# A minibinder series against the ribonuclease VapC

The starting design is a 66-residue helical minibinder that rests its second and third helices against the ribonuclease VapC from the Terrabacteria group.

Target sequence: MLVYADASALVKLVRDEAESGALRSYLEGADLVSSAIVLAEVSRAVRRAATDDPRLPLELLLDRATAVLDAVARIPVDEPLLFSAGAIAEPGLRALDAIHVAAALSISPVDAFVSYDQRQSAAARLSGLRTVTPG

Starting binder: SVDEEEVFREVPDTPEVRRYKRIFRTAFENQSKLLPEFQAQGLSREAFDAAAIAFARQFFGLPPAQ

Structure prediction before any mutation:
């Protein structure tokens, strides 16, 4: 099973959240792919969570983020991908969300596109990707 | 077309490398179909091919091409 997962999904593999159990079960045995931008997005999300809750063990979570990201094949952000992202027809889609959809389309067919961001999932679905939100 | 054989010669033949080769080949085929649209936006054929080589090298943990 080939699965594209965005930063919102990968963060749930780093932190235990309500959906994390269902997500891990769904991803069991899957080959995970994402965009290289998740290197920035996941780190920023972990740091933001630690700012909002200082009791979180930031350095431990950053180490877990590294382990999660090392297990994910990451599509480089290059000019062909950026041109593809710019051509996605949803005018309200933010650039980073468009990059995820374009990255998933570049390696299609995929068995699932996994995101917990409603706008990104909707754009992926309209682009012909099978969207899944475990939990 | 990109010389995949030159890049793949530098990497071991492992299950992980074979998985990455399939992902790369799919990406290159899909993006190649869009090349005329990229060229209309100003991307040269040379820049497209260079991006594909850099993509492959990054996937396989090789240093950037000079």
């Amino acid at each position: 099973m080939l699965v594209y997962a965005d930063a919102s999904a990968l963060v749930k593999l780093v932190r235990d959240e309500a959906e994390s159990g269902a997500l891990r079960s769904y991803l069991e045995g899957a080959d995970l792919v994402s965009s290289a931008i998740v290197l920035a997005e996941v780190s920023r999300a972990v740091r933001r969570a630690a700012t909002d809750d200082p009791r979180l063990p930031l350095e431990l979570l950053l180490d877990r983020a590294t382990a999660v990201l090392d297990a994910v094949a990451r599509i480089p952000v290059d000019e062909p991908l950026l041109f593809s992202a710019g051509a996605i027809a949803e005018p309200g889609l933010r650039a980073l969300d468009a990059i995820h959809v374009a990255a998933a389309l570049s390696i299609s067919p995929v068995d699932a596109f996994v995101s917990y961001d409603q706008r990104q999932s909707a754009a992926a679905r309209l682009s012909g990707l099978r969207t899944v939100t475990p939990g | 077309s990109v010389d995949e054989e030159e890049v793949f010669r530098e990497v071991p033949d492992t299950p992980e490398v074979r998985r990455y080769k399939r992902i790369f080949r799919t990406a290159f085929e899909n993006q190649s179909k869009l090349l005329p649209e990229f060229q209309a936006q100003g991307l040269s054929r040379e820049a497209f091919d260079a991006a594909a080589i850099a993509f492959a090298r990054q996937f396989f943990g090789l240093p950037p091409a000079q």

On binder helix 2, R19 forms a salt bridge with target D31, I23 and T26 lie against target I107, and N30 hydrogen-bonds to the backbone of target S106 and S108. Binder F38, Q41, L43 and F48 gather around target P80 and F83, while F55, Q58 and F59 on helix 3 cover target R74 to P76.

All structures and binding changes here are computed predictions, not laboratory measurements. Each design mutates the parent sequence, the best binder so far, at several positions, so explanations involving single mutations are inferences.

## 1. Binder positions 19, 41 and 55

As for R to K at position 19, Q to M at position 41 and F to S at position 55, the binder is predicted to end up binding far better. S55 gives up target I75, stays against P76 and gains a hydrogen bond to D78, whose carboxylate may suit a small hydroxyl group. K19 preserves the salt bridge, and M41 offers target F83 a less polar partner. All three mutations are carried forward.

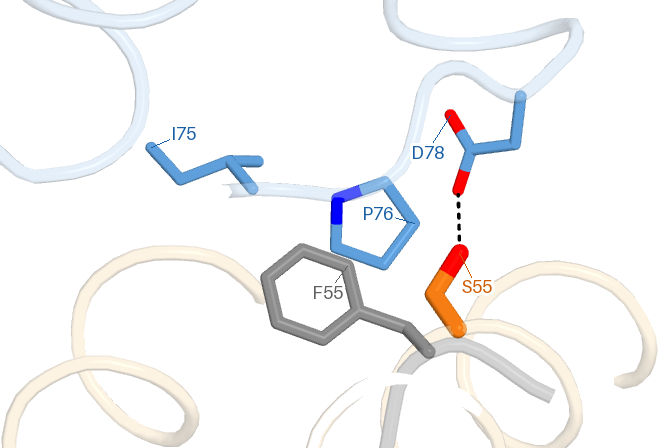
F to S at position 55 beside target I75, P76 and D78, with the old side chain gray, the new one orange and target residues blue. Only one of the repeated predictions is pictured each time, with dashes for its possible hydrogen bonds; the text follows the consensus of the predictions, so the two can differ.

## 2. Binder positions 19, 24 and 34

Per the model, K to E at position 19, F to Y at position 24 and L to K at position 34 probably impair recognition of the target. E19 puts a negative charge near target D31, trading a salt bridge for likely repulsion. Binder positions 24 and 34 hardly reach the target in either form. The parent sequence stands.

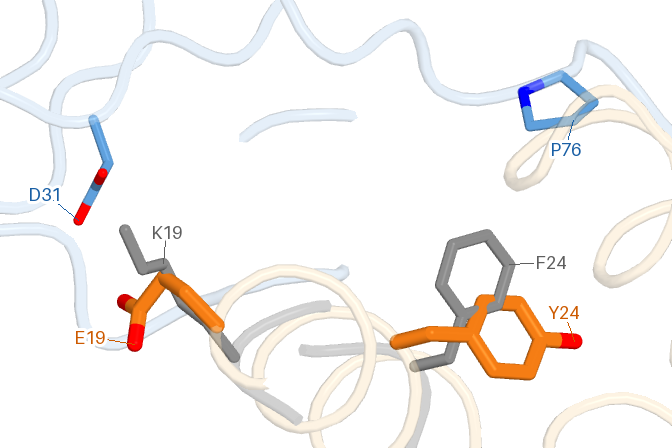
K to E at position 19 and F to Y at position 24, with target D31 and P76.

## 3. Binder positions 38, 58 and 59

The computed verdict on F to M at position 38, Q to M at position 58 and F to W at position 59 is reduced binding. M38 retains target P80 but loses F83, perhaps for want of an aromatic ring. The bulkier W59 exchanges target R74 for I75, and M58 still meets target P76. None is retained.

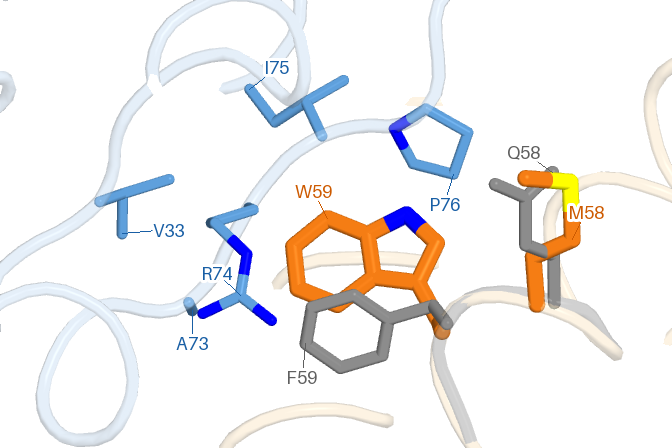
F to W at position 59 and Q to M at position 58, with target V33 and A73 to P76.

## 4. Binder positions 41 and 43

Under M to I at position 41 and L to V at position 43, predicted affinity moves sharply downward. The binder cannot be placed reliably, so its new contacts are unknown. In the parent sequence, which is kept, both residues touch target F83, and β-branched replacements may lack the necessary reach or shape.

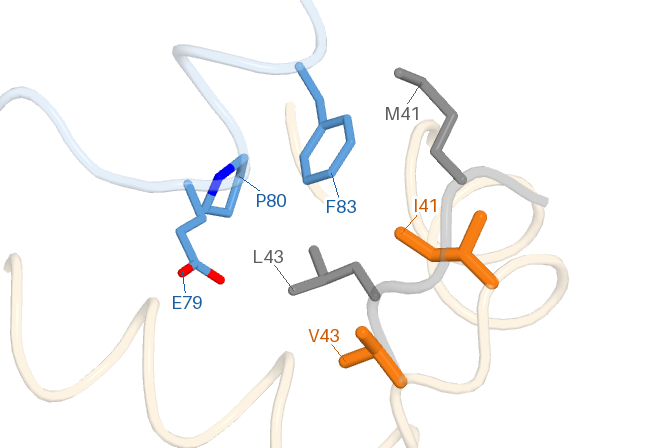
L to V at position 43 and M to I at position 41, with target E79, P80 and F83.

## 5. Binder positions 23, 48 and 59

The variant with I to Y at position 23, F to A at position 48 and F to V at position 59 loses much of its predicted affinity. No dependable binding mode emerges. Removing the rings that cover target P80 and the region around P76 plausibly costs hydrophobic contact, while tyrosine may fit poorly beside target I107. The design is set aside.

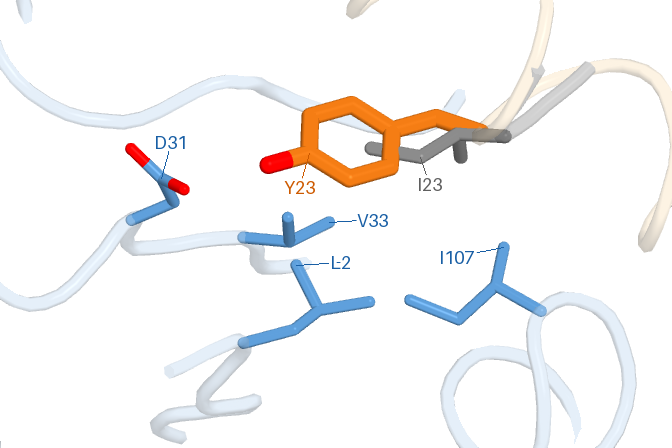
I to Y at position 23, laid onto the earlier design's pose, with target L2, D31, V33 and I107.

## 6. Binder positions 41 and 43

As for M to R at position 41 and L to Y at position 43, the modelled binder ends up binding far worse. Y43 maintains contact with target P80 and F83 and adds a hydrogen bond to E79. Binder R41, however, has no stable partner, suggesting that a charged side chain is a poor substitute for methionine against target F83. Neither mutation is kept.

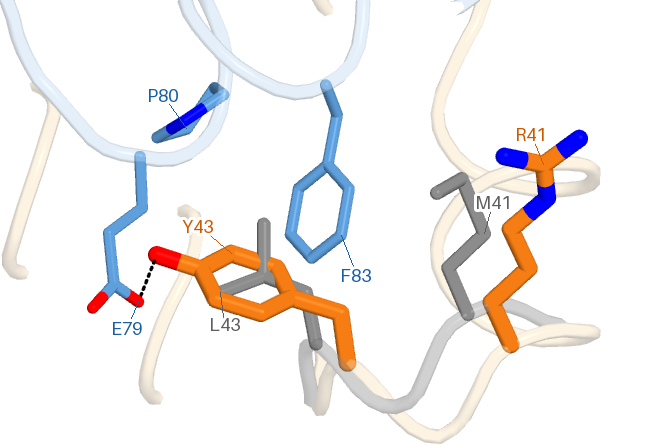
L to Y at position 43 and M to R at position 41, with target E79, P80 and F83.

## 7. Binder positions 20 and 28

Per the model, Y to K at position 20 and F to I at position 28 probably enhance recognition of the target. K20 only grazes target A73, on which Y20 rests, and neither residue at binder position 28 makes lasting contact. Elsewhere, L43 gains target E79 and F59 gains target I75. The binder may settle differently, but contacts at the mutated sites do not explain the gain. This becomes the parent sequence.

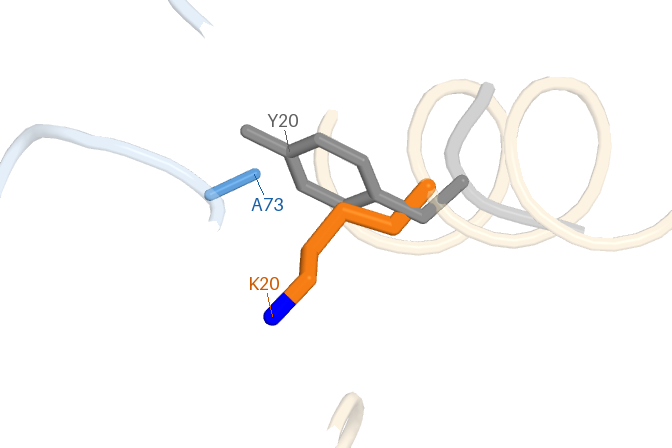
Y to K at position 20, with target A73.

## 8. Binder positions 26, 31 and 58

The predicted verdict on T to S at position 26, Q to R at position 31 and Q to E at position 58 is reduced binding. Binder R31 leaves target S84 and S106 for P80 and a salt bridge with D78, while binder S26 and E58 keep their partners. Although binder L34 and E37 gain contacts, L43 loses target E79 and P80, and A51 loses target D78. The new bridge may thus disturb existing packing. The parent sequence is unchanged.

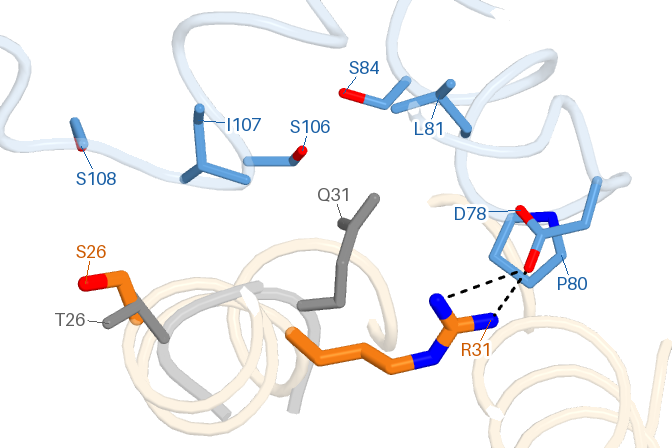
Q to R at position 31 and T to S at position 26, with target D78, P80, S84, S106 and I107.

## 9. Binder positions 38 and 48

Under F to I at position 38 and F to L at position 48, computed affinity falls steeply. I38 touches target F83 but no longer P80. L48 still reaches that proline, but nearby A51 loses target D78. Aromatic faces pack well against proline rings, which may explain why these aliphatic replacements fall short. Both are dropped.

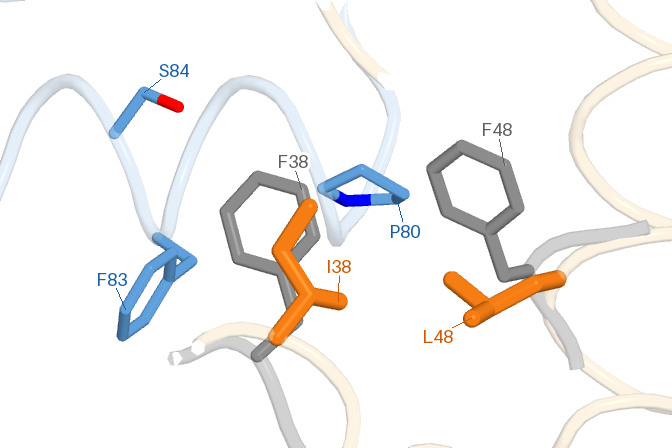
F to I at position 38 and F to L at position 48, with target P80, F83 and S84.

## 10. Binder positions 48 and 55

The variant with F to A at position 48 and S to D at position 55 is expected to lose a great deal of affinity. Its placement is too uncertain to assign contacts. Alanine removes the ring lying on target P80, and aspartate replaces a hydrogen-bond donor to target D78 with a charge likely to repel it. Neither is carried forward.

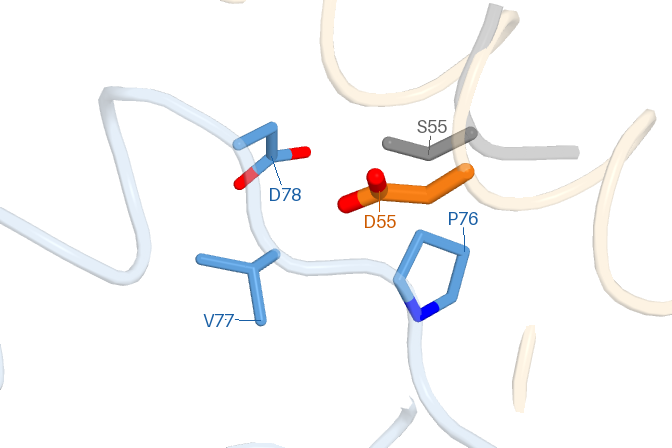
S to D at position 55, with target P76, V77 and D78.

## 11. Binder positions 27, 43 and 55

As for A to Q at position 27, L to W at position 43 and S to Q at position 55, the binder ends up binding worse in the prediction. Q27 gains a hydrogen bond to target S106 and fuller contact with I107. However, W43 loses target F83, Q55 touches target D78 without serine's hydrogen bond, and F48 slips off target P80. These losses apparently outweigh the gains, and the parent sequence stays.

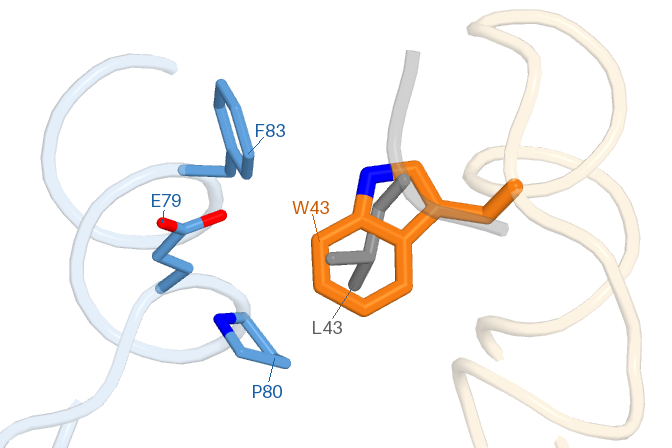
L to W at position 43, with target E79, P80 and F83.

## 12. Binder positions 27 and 38

Per the model, A to M at position 27 and F to Y at position 38 probably improve recognition of the target. M27 lies against target S106 and I107, which alanine scarcely reaches. Y38 preserves the ring contacts with target P80 and F83 and hydrogen-bonds to S84, as binder Q31 loses its bond to that serine. Either the fuller packing or the added hydroxyl could contribute. Both mutations enter the parent sequence.

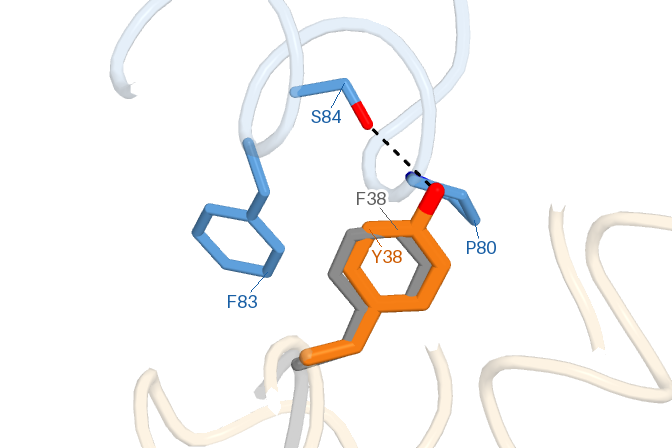
F to Y at position 38, with target P80, F83 and S84.

## 13. Binder positions 38, 41 and 58

The modelled verdict on Y to N at position 38, M to F at position 41 and Q to L at position 58 is weaker binding. N38 retains target F83 and the hydrogen bond to S84 but loses P80. Binder F41 and L58 keep their partners, and Q31 gains contacts. Hydrogen bonding at position 38 therefore seems insufficient without the ring. The design is not adopted.

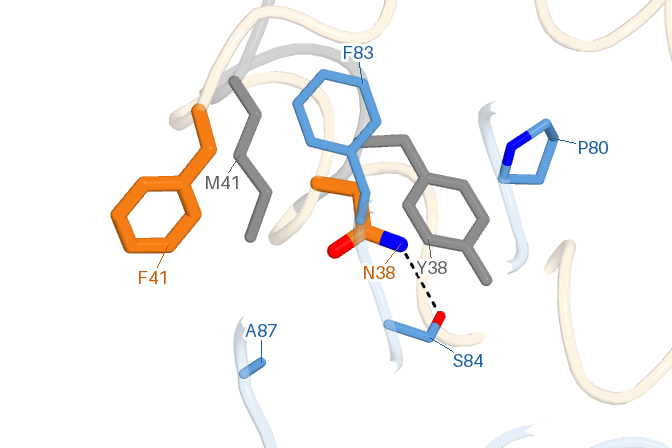
Y to N at position 38 and M to F at position 41, with target P80, F83, S84 and A87.

## 14. Binder positions 26 and 59

Under T to I at position 26 and F to L at position 59, predicted affinity drops greatly. F59 spans target A73 to P76, whereas L59 reaches only the proline. I26 stays on target I107, but binder I23 and M27 lose it, possibly through crowding. Either disruption could matter, and the parent sequence is retained.

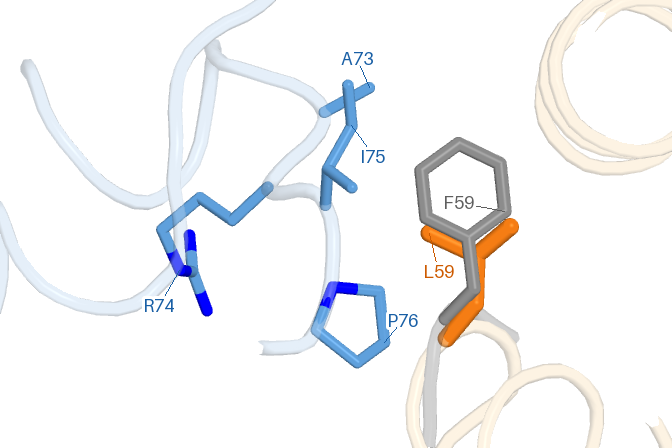
F to L at position 59, with target A73, R74, I75 and P76.

## 15. Binder positions 23, 26 and 27

The variant with I to Y at position 23, T to L at position 26 and M to S at position 27 suffers a large loss of computed affinity. Y23 keeps target L2 but trades I107 for V33 and A73, and the short S27 merely brushes target S106 and I107. Although L26 remains in contact, thinner coverage of target I107 is a plausible cause. These mutations are discarded.

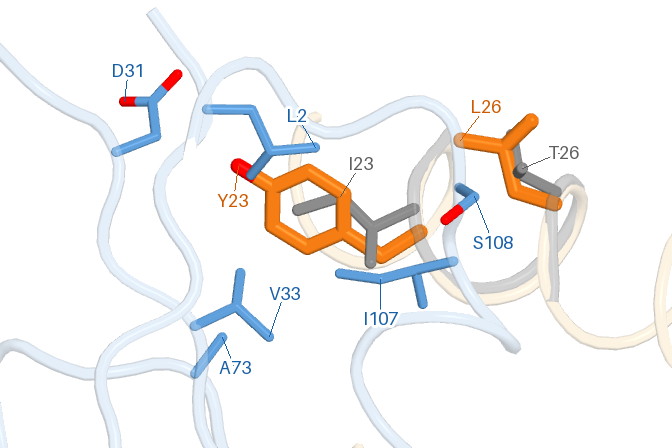
I to Y at position 23 and T to L at position 26, with target L2, V33, A73 and I107.

## 16. Binder positions 23 and 30

As for I to V at position 23 and N to S at position 30, the binder is predicted to bind far worse. The model finds no trustworthy arrangement for the complex. Both side chains shorten, so V23 may fall short of target L2 and I107, and S30 may miss the backbone of target S106 and S108. The parent sequence stands.

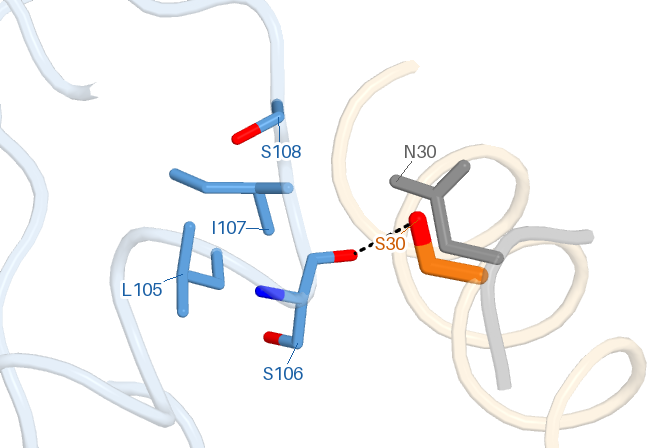
N to S at position 30, with target L105 to S108.

## The best design

Design 12 ranks highest, combining its mutations with those of designs 1 and 7. It has a confidently modelled interface and is predicted to bind far better than the start.

Final binder: SVDEEEVFREVPDTPEVRKKKRIFRTMIENQSKLLPEYQAMGLSREAFDAAAIASARQFFGLPPAQ

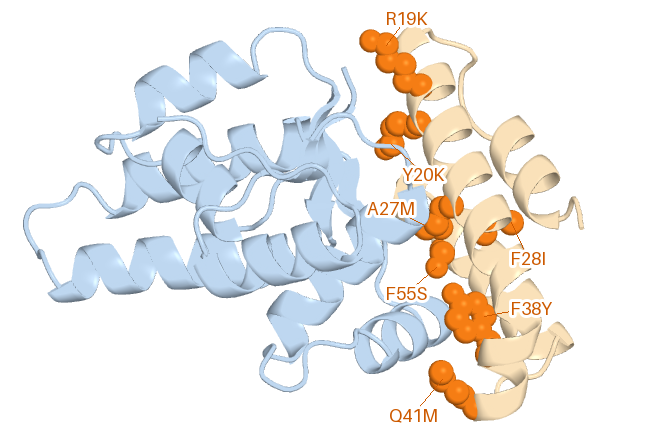
The whole final complex, with the target pale blue, the binder pale orange and side chains that differ from the start as orange spheres.

## What VapC asks of a binder

Because no mutation is tested alone, these preferences are inferred from combinations. Around target P80 and F83, the predictions favor aromatic rings at binder positions 38 and 48, with tyrosine at 38 also reaching target S84, supported by nonpolar M41 and L43. Along target A73 to D78, they favor phenylalanine at 59 and a small hydrogen-bond donor, serine, at 55. Around target S106 to S108, they favor binder I23, T26 and M27 for packing and N30 for hydrogen bonds to the backbone. A positive residue at 19 complements target D31.

The predictions disfavor acidic residues at binder positions 19 and 55, loss of the rings at 38, 48 or 59, β-branched or charged residues at 41, and either smaller or bulkier side chains at 23 and 43. In these models, a new hydrogen bond or salt bridge often fails to compensate for lost packing around target P80 and F83.